The target is a DNA helicase DnaB-like N-terminal domain-containing protein from Liberibacter.

Target sequence: MKKIEKDFFIEFEQEILGYMLFGGDLKQISIFLKEKHFIDPIHQEMFKAILLAHDRFGKINPLIVKRIMSSDVVDSFESKTNISLSTYLANLLANTSSISTHGVNSARRVIN

Starting binder: MTVLEQMERAASEVEDPELKRSGEKFISLASAFFRGSGNLSEEFKQRLLSIQERFLRVMARSQ

Every structure here, like every gain or loss in binding, is computed rather than measured.

## Step 1: Positions 30, 54 and 55

What happens if the binder takes Ala30 to Met, Arg54 to Lys and Phe55 to His? The modelled interaction gets weaker, so the starting design remains the current lead. Originally, Ala30 in helix 2 touches target Phe12, while in helix 3 Arg54 forms a salt bridge with target Glu11 and Phe55 meets target Phe9. The variant cannot be placed reliably, leaving its contacts unknown.

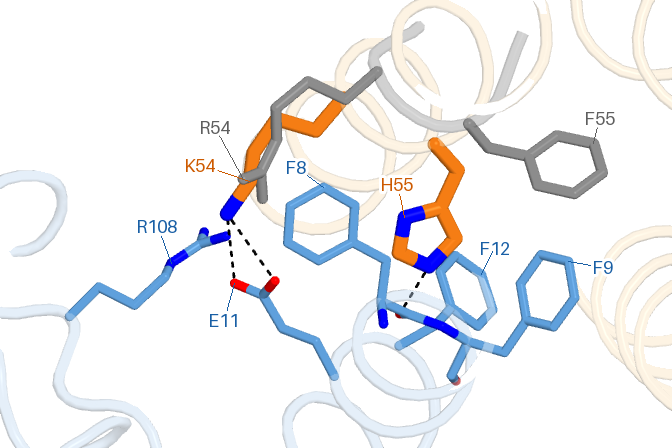
Phe55 to His and Arg54 to Lys near target Phe9 and Glu11, with old side chains gray, new ones orange and target residues blue. Dashes in these pictures mark polar contacts in a single prediction; a bond that most other predictions lack is treated as absent in the text.

## Step 2: Position 48

How does Leu48 to Asn, in helix 3, fare alone? It is expected to enhance affinity greatly, and the variant becomes the current lead. Leucine lies against target Phe12, Glu15 and Ile16, whereas asparagine only grazes Phe12. The binder shifts, bringing its Glu18 and Leu19 to target Met1 and drawing its Leu40 away from target Asp25. Giving up hydrophobic contact usually costs something, but the smaller, polar side chain may allow a better overall fit.

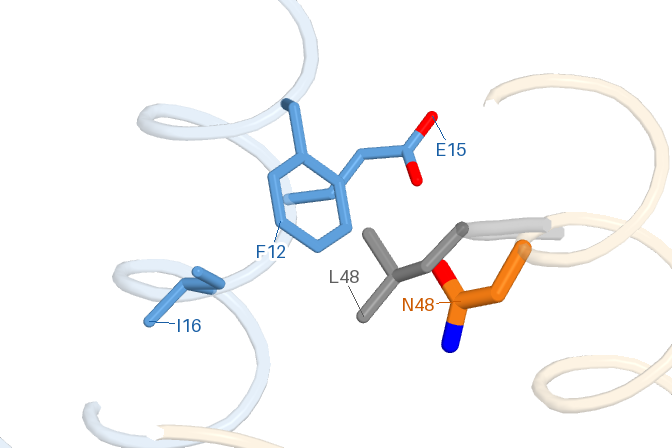
Leu48 to Asn beside target Phe12, Glu15 and Ile16.

## Step 3: Positions 19, 32, 35 and 51

What about Leu19 to Gly, Ala32 to Lys, Arg35 to Lys and Ile51 to Phe? This set is computed to be strongly unfavorable. In the current lead, Leu19 covers target Met1, Glu5 and Phe9, Ala32 and Arg35 both meet target Phe32, and Ile51 rests on target Phe8 and Phe12. No dependable complex emerges. Glycine may loosen helix 2, and larger residues at 32 and 51 may crowd the interface.

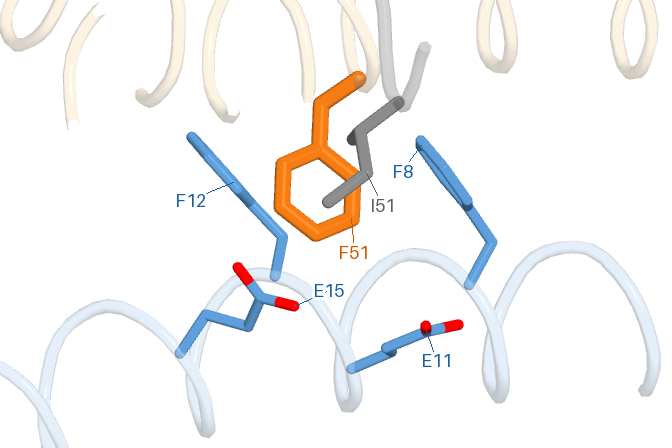
Ile51 to Phe with target Phe8, Glu11, Phe12 and Glu15.

## Step 4: Positions 25, 29, 35 and 36

How does helix 2 respond to Lys25 to Thr, Leu29 to Lys, Arg35 to Val and Gly36 to Tyr? The modelled interaction gets much weaker. Beforehand, Lys25 hydrogen bonds to the backbone of target Lys36 and Phe38, and Leu29 nestles among target Phe12, Glu13, Ile16, His37 and Phe38. The new arrangement is uncertain, but burying a charge at that largely hydrophobic site could be costly.

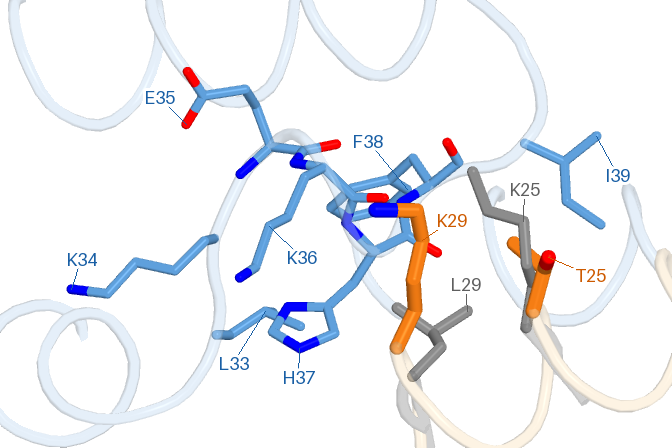
Leu29 to Lys and Lys25 to Thr, overlaid on the earlier pose near target Lys36, His37 and Phe38.

## Step 5: Positions 25, 40 and 54

Where do Lys25 to Thr, Leu40 to Lys and Arg54 to Tyr take us? Together they are expected to reduce affinity sharply. The binder's loop residue Leu40 normally touches target Tyr19, and Arg54 lies on target Phe8 while pairing with Glu11. Tyrosine cannot supply that positive charge, and threonine lacks lysine's reach, though without a trustworthy structure these remain possible reasons only.

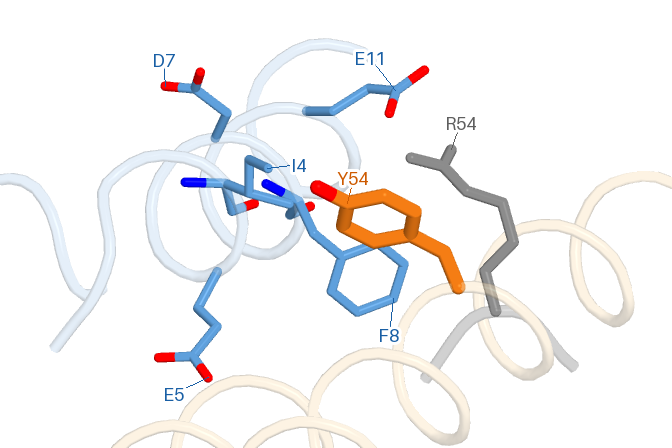
Arg54 to Tyr, superimposed on the earlier pose beside target Phe8 and Glu11.

## Step 6: Positions 34 to 36

What follows from Phe34 to Ile, Arg35 to Gln and Gly36 to Gln, at the end of helix 2? The result is computed to be highly unfavorable. Phe34 has no lasting target contact to lose, but Arg35 leans on target Phe32, and Gly36 shares a backbone hydrogen bond with target Ile29. That close approach may need glycine, although the variant's own geometry is unresolved.

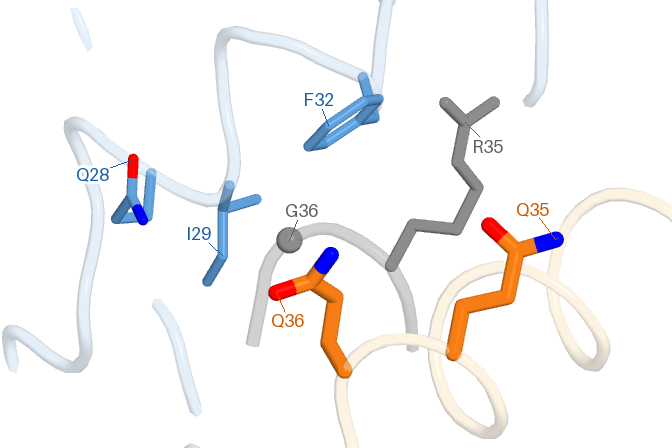
Gly36 to Gln and Arg35 to Gln, overlaid on the earlier pose near target Gln28, Ile29 and Phe32.

## Step 7: Positions 29, 48 and 54

Do Leu29 to Gln, Asn48 to Val and Arg54 to Lys help or hurt? They make the modelled interaction far weaker, with no reliable placement. Leu29's hydrophobic seat by target Phe12 and Ile16 probably suits glutamine poorly. Yet Asn48, skimming target Phe12, and Arg54, paired with target Glu11, change too, so the cause cannot be isolated.

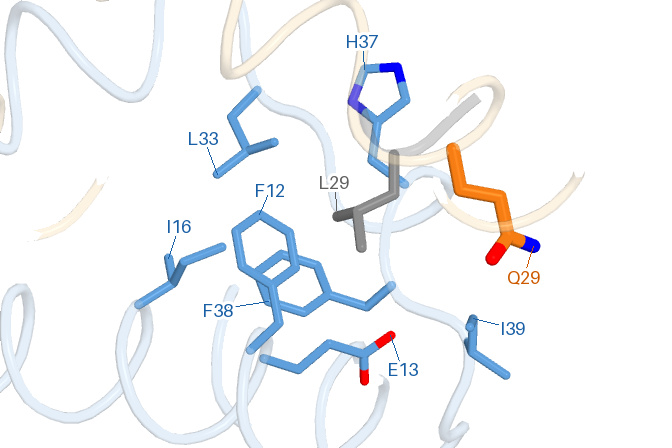
Leu29 to Gln among target Phe12, Ile16, His37 and Phe38.

## Step 8: Positions 18, 36, 47 and 51

What would you expect from Glu18 to Arg, Gly36 to Pro, Arg47 to Asn and Ile51 to Gln? A large loss of affinity is predicted, and the binder's position becomes unclear. Neutral asparagine cannot reproduce Arg47's salt bridge with target Glu15, and glutamine is probably a poorer partner than Ile51 for target Phe8 and Phe12. Proline may also distort the binder backbone near target Ile29.

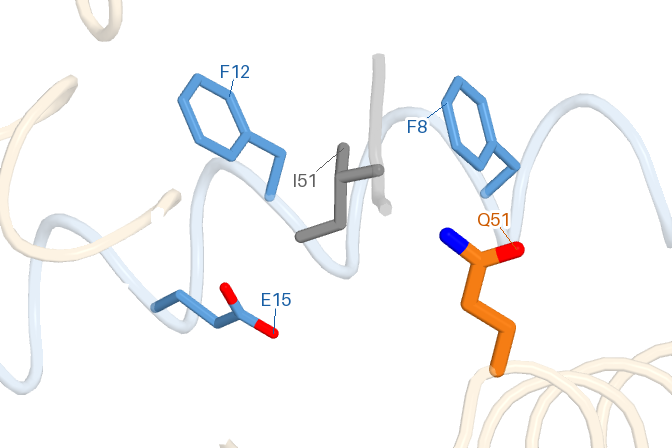
Ile51 to Gln, placed on the earlier pose with target Phe8, Phe12 and Glu15.

## Step 9: Positions 25, 32, 37 and 44

And if we combine Lys25 to Ser, Ala32 to Val, Ser37 to Leu and Phe44 to Trp? The modelled interaction weakens greatly. Val32 keeps alanine's partners, and Leu37 and Trp44 both rest on target Tyr19. Ser25 still touches target Ile39 but lacks lysine's hydrogen bonds to the target backbone. The bonds from Glu18 to target Met1 and Gly36 to target Ile29 also vanish. These losses may outweigh any added packing.

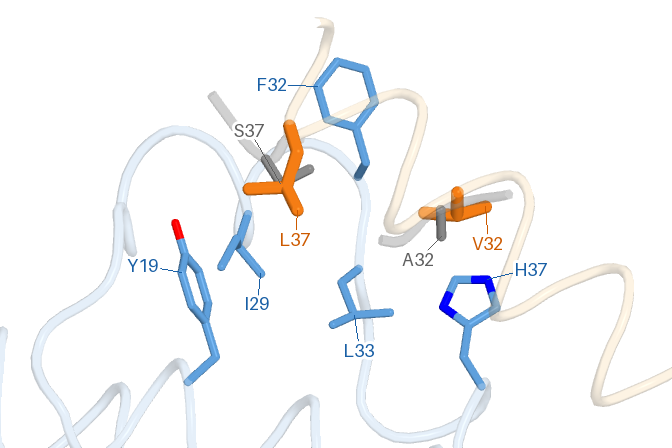
Ala32 to Val and Ser37 to Leu near target Tyr19, Phe32, Leu33 and His37.

## Step 10: Positions 19, 36 and 38

Which way do Leu19 to Phe, Gly36 to His and Gly38 to Glu move the design? They are expected to reduce affinity substantially. Before substitution, Leu19 meets target Met1, Glu5 and Phe9, Gly36 bonds to target Ile29, and Gly38 has no regular partner. The new contacts cannot be assigned, but replacing Gly36 is again a suspect.

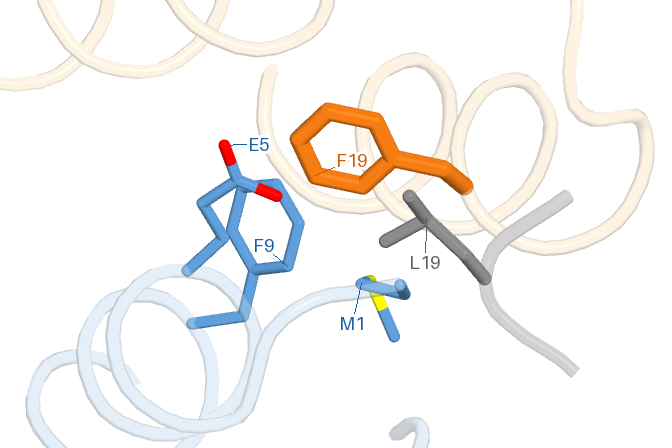
Leu19 to Phe beside target Met1, Glu5 and Phe9.

## Step 11: Positions 25, 43 and 52

What comes of Lys25 to Arg, Glu43 to Ala and Gln52 to Met? The combination is computed to be favorable, and all three enter the current lead. Arg25 preserves the hydrogen bonds to target Lys36 and Phe38 and the contact with Ile39, while also reaching target Phe9. In helix 3, previously disengaged positions join in, Ala43 against target Ile99 and Met52 against target Phe12. The added nonpolar contact may more than repay Glu18's loss of target Met1.

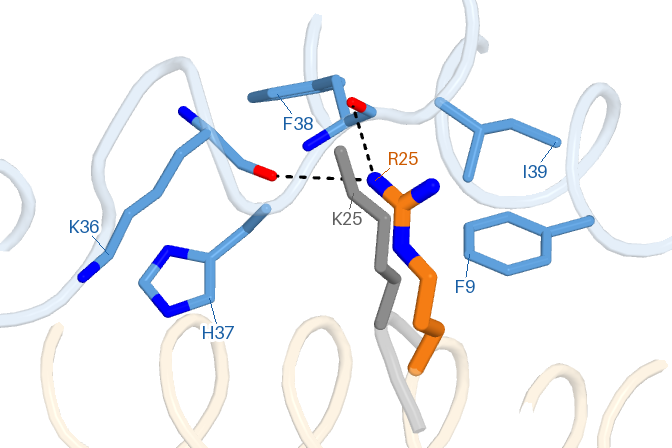
Lys25 to Arg with target Phe9, Lys36, Phe38 and Ile39.

## Step 12: Position 48

What does Asn48 to Pro do alone? The modelled interaction gets weaker, so asparagine stays. By now Asn48 rests against target Phe12, whereas proline holds no consistent contact. Binder Arg25 and Leu29 lose target Phe9, although Glu18 regains target Met1. Proline lacks a backbone amide hydrogen and may disturb helix 3.

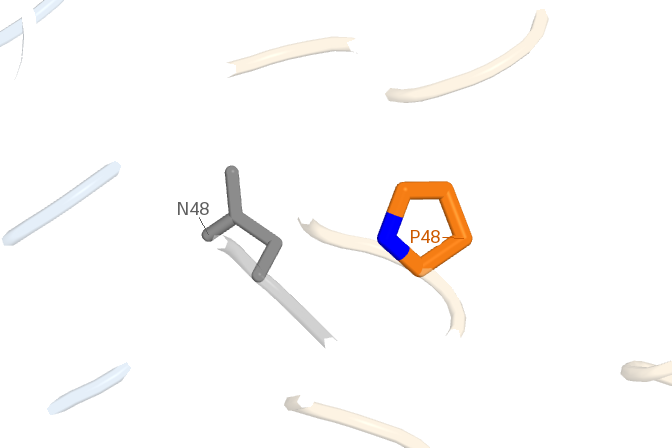
Asn48 to Pro, with the old binder overlaid on the new pose.

## Step 13: Positions 28, 38, 44 and 49

How about Ser28 to Glu, Gly38 to Pro, Phe44 to Ile and Leu49 to Val? This set is expected to enhance affinity greatly, and all four join the current lead. Pro38 gains a contact with target Gln28 and may stiffen the loop. Ile44 keeps target Tyr19 but exchanges target Glu15 and Ile99 for Thr96. Position 28 still only brushes target His37, and 49 remains disengaged. The contacts point toward 38 and 44, but neither substitution is tested alone.

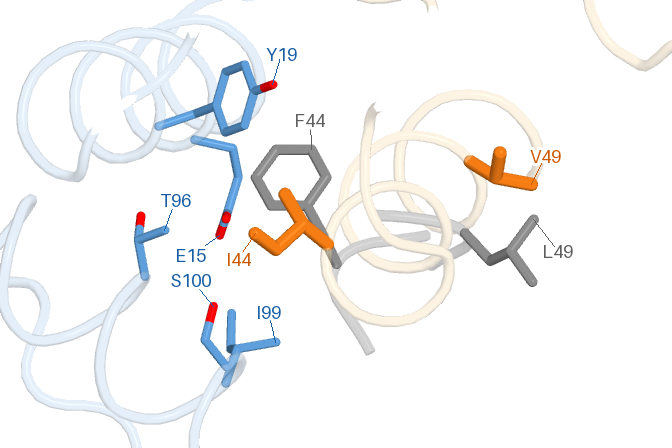
Phe44 to Ile and Leu49 to Val with target Glu15, Tyr19, Thr96 and Ile99.

## Step 14: Position 32

What is the effect of Ala32 to Val by itself? It is computed to be strongly unfavorable. Alanine touches target Leu33 and His37; valine leaves His37 and meets target Ile16, Tyr19, Ile29, Phe32 and Leu33. Elsewhere, binder Ser22 loses its hydrogen bond to target Glu5, and Arg25 and Leu29 lose target Phe9. The branched side chain may push helix 2 out of position despite having more neighbors.

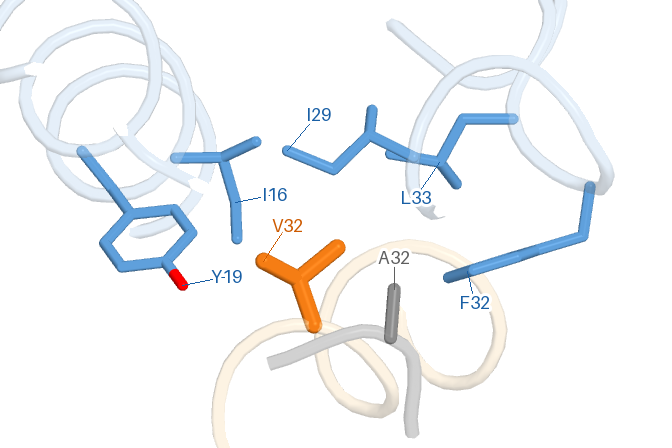
Ala32 to Val near target Ile16, Tyr19 and Leu33, with the old binder overlaid on the new pose.

## Step 15: Position 38

How does the loop take Pro38 to Lys? The modelled interaction gets much weaker, and proline is retained. Lysine scarcely reaches target Gln28, where proline sits closely, and the hydrogen bond from binder Ser22 to target Glu5 disappears. Such a distant effect suggests that the loop helps orient the whole binder.

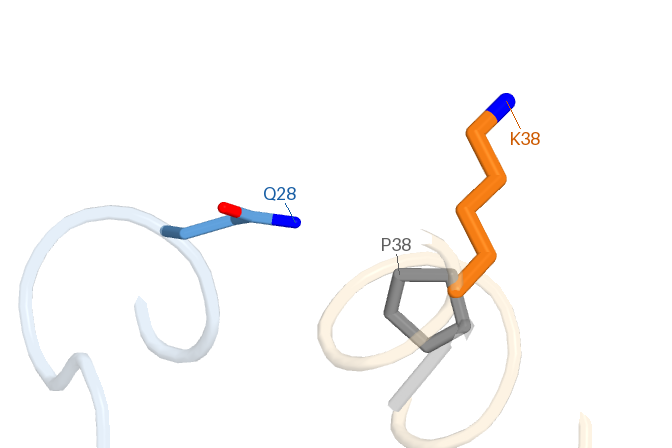
Pro38 to Lys beside target Gln28.

## Step 16: Positions 18, 19, 33 and 55

What results from Glu18 to Leu, Leu19 to Ile, Phe33 to His and Phe55 to Tyr? Predicted affinity falls steeply. In the current lead, Glu18 bonds to target Met1, Leu19 touches target Glu5, Phe33 lies against target Phe12, Ile16 and Tyr19, and Phe55 meets target Glu5 and Phe8. More polar rings may suit these mostly hydrophobic partners less well, but there is no credible complex to inspect.

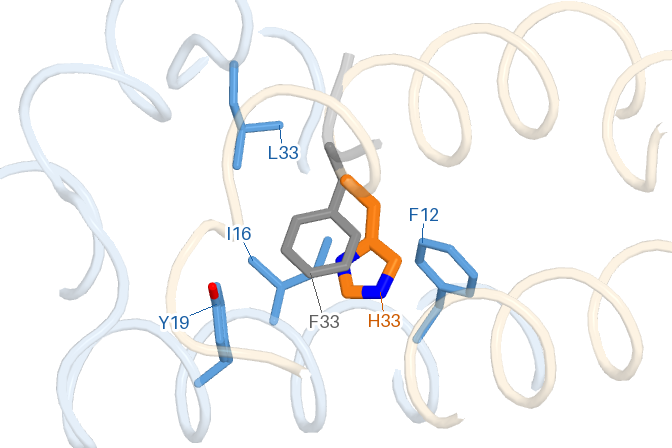
Phe33 to His, superimposed on the earlier pose among target Phe12, Ile16, Tyr19 and Leu33.

## What the predictions favor

The best design comes from step 13 and includes the substitutions from steps 2 and 11. Its interface is confidently modelled, and it is predicted to bind far more strongly than the starting binder.

Final binder: MTVLEQMERAASEVEDPELKRSGERFIELASAFFRGSPNLSEAIKQRNVSIMERFLRVMARSQ

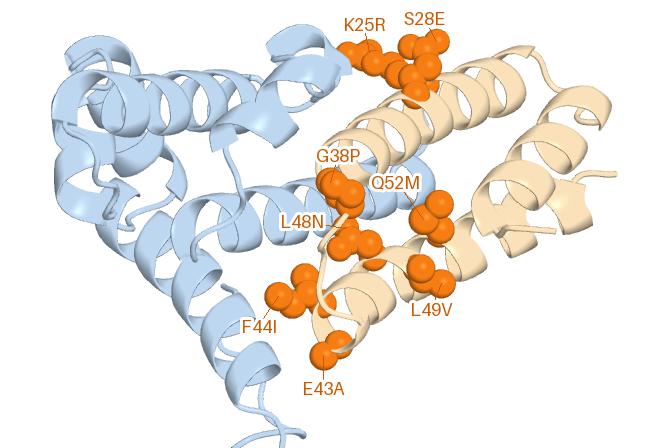
The final complex, with the target pale blue, the binder pale orange and side chains that differ from the start as orange spheres.

The predictions favor a hydrophobic binder face, built from Phe26, Leu29, Phe33, Ile51, Met52 and Phe55, over target Phe8, Phe9, Phe12 and Ile16, with binder Leu40 and Ile44 against target Tyr19. Long, positive side chains border it: Arg47 and Arg54 pair with target Glu15 and Glu11, and Arg25 reaches the backbone of target Phe38.

Single substitutions give the clearest preferences in the binder: small alanine over valine at 32, proline over lysine at 38, and asparagine over leucine or proline at 48. Combined substitutions suggest, less certainly, keeping Gly36 for its backbone bond to target Ile29, preserving both salt bridges, and avoiding polar or charged side chains at binder positions 29, 33 and 51.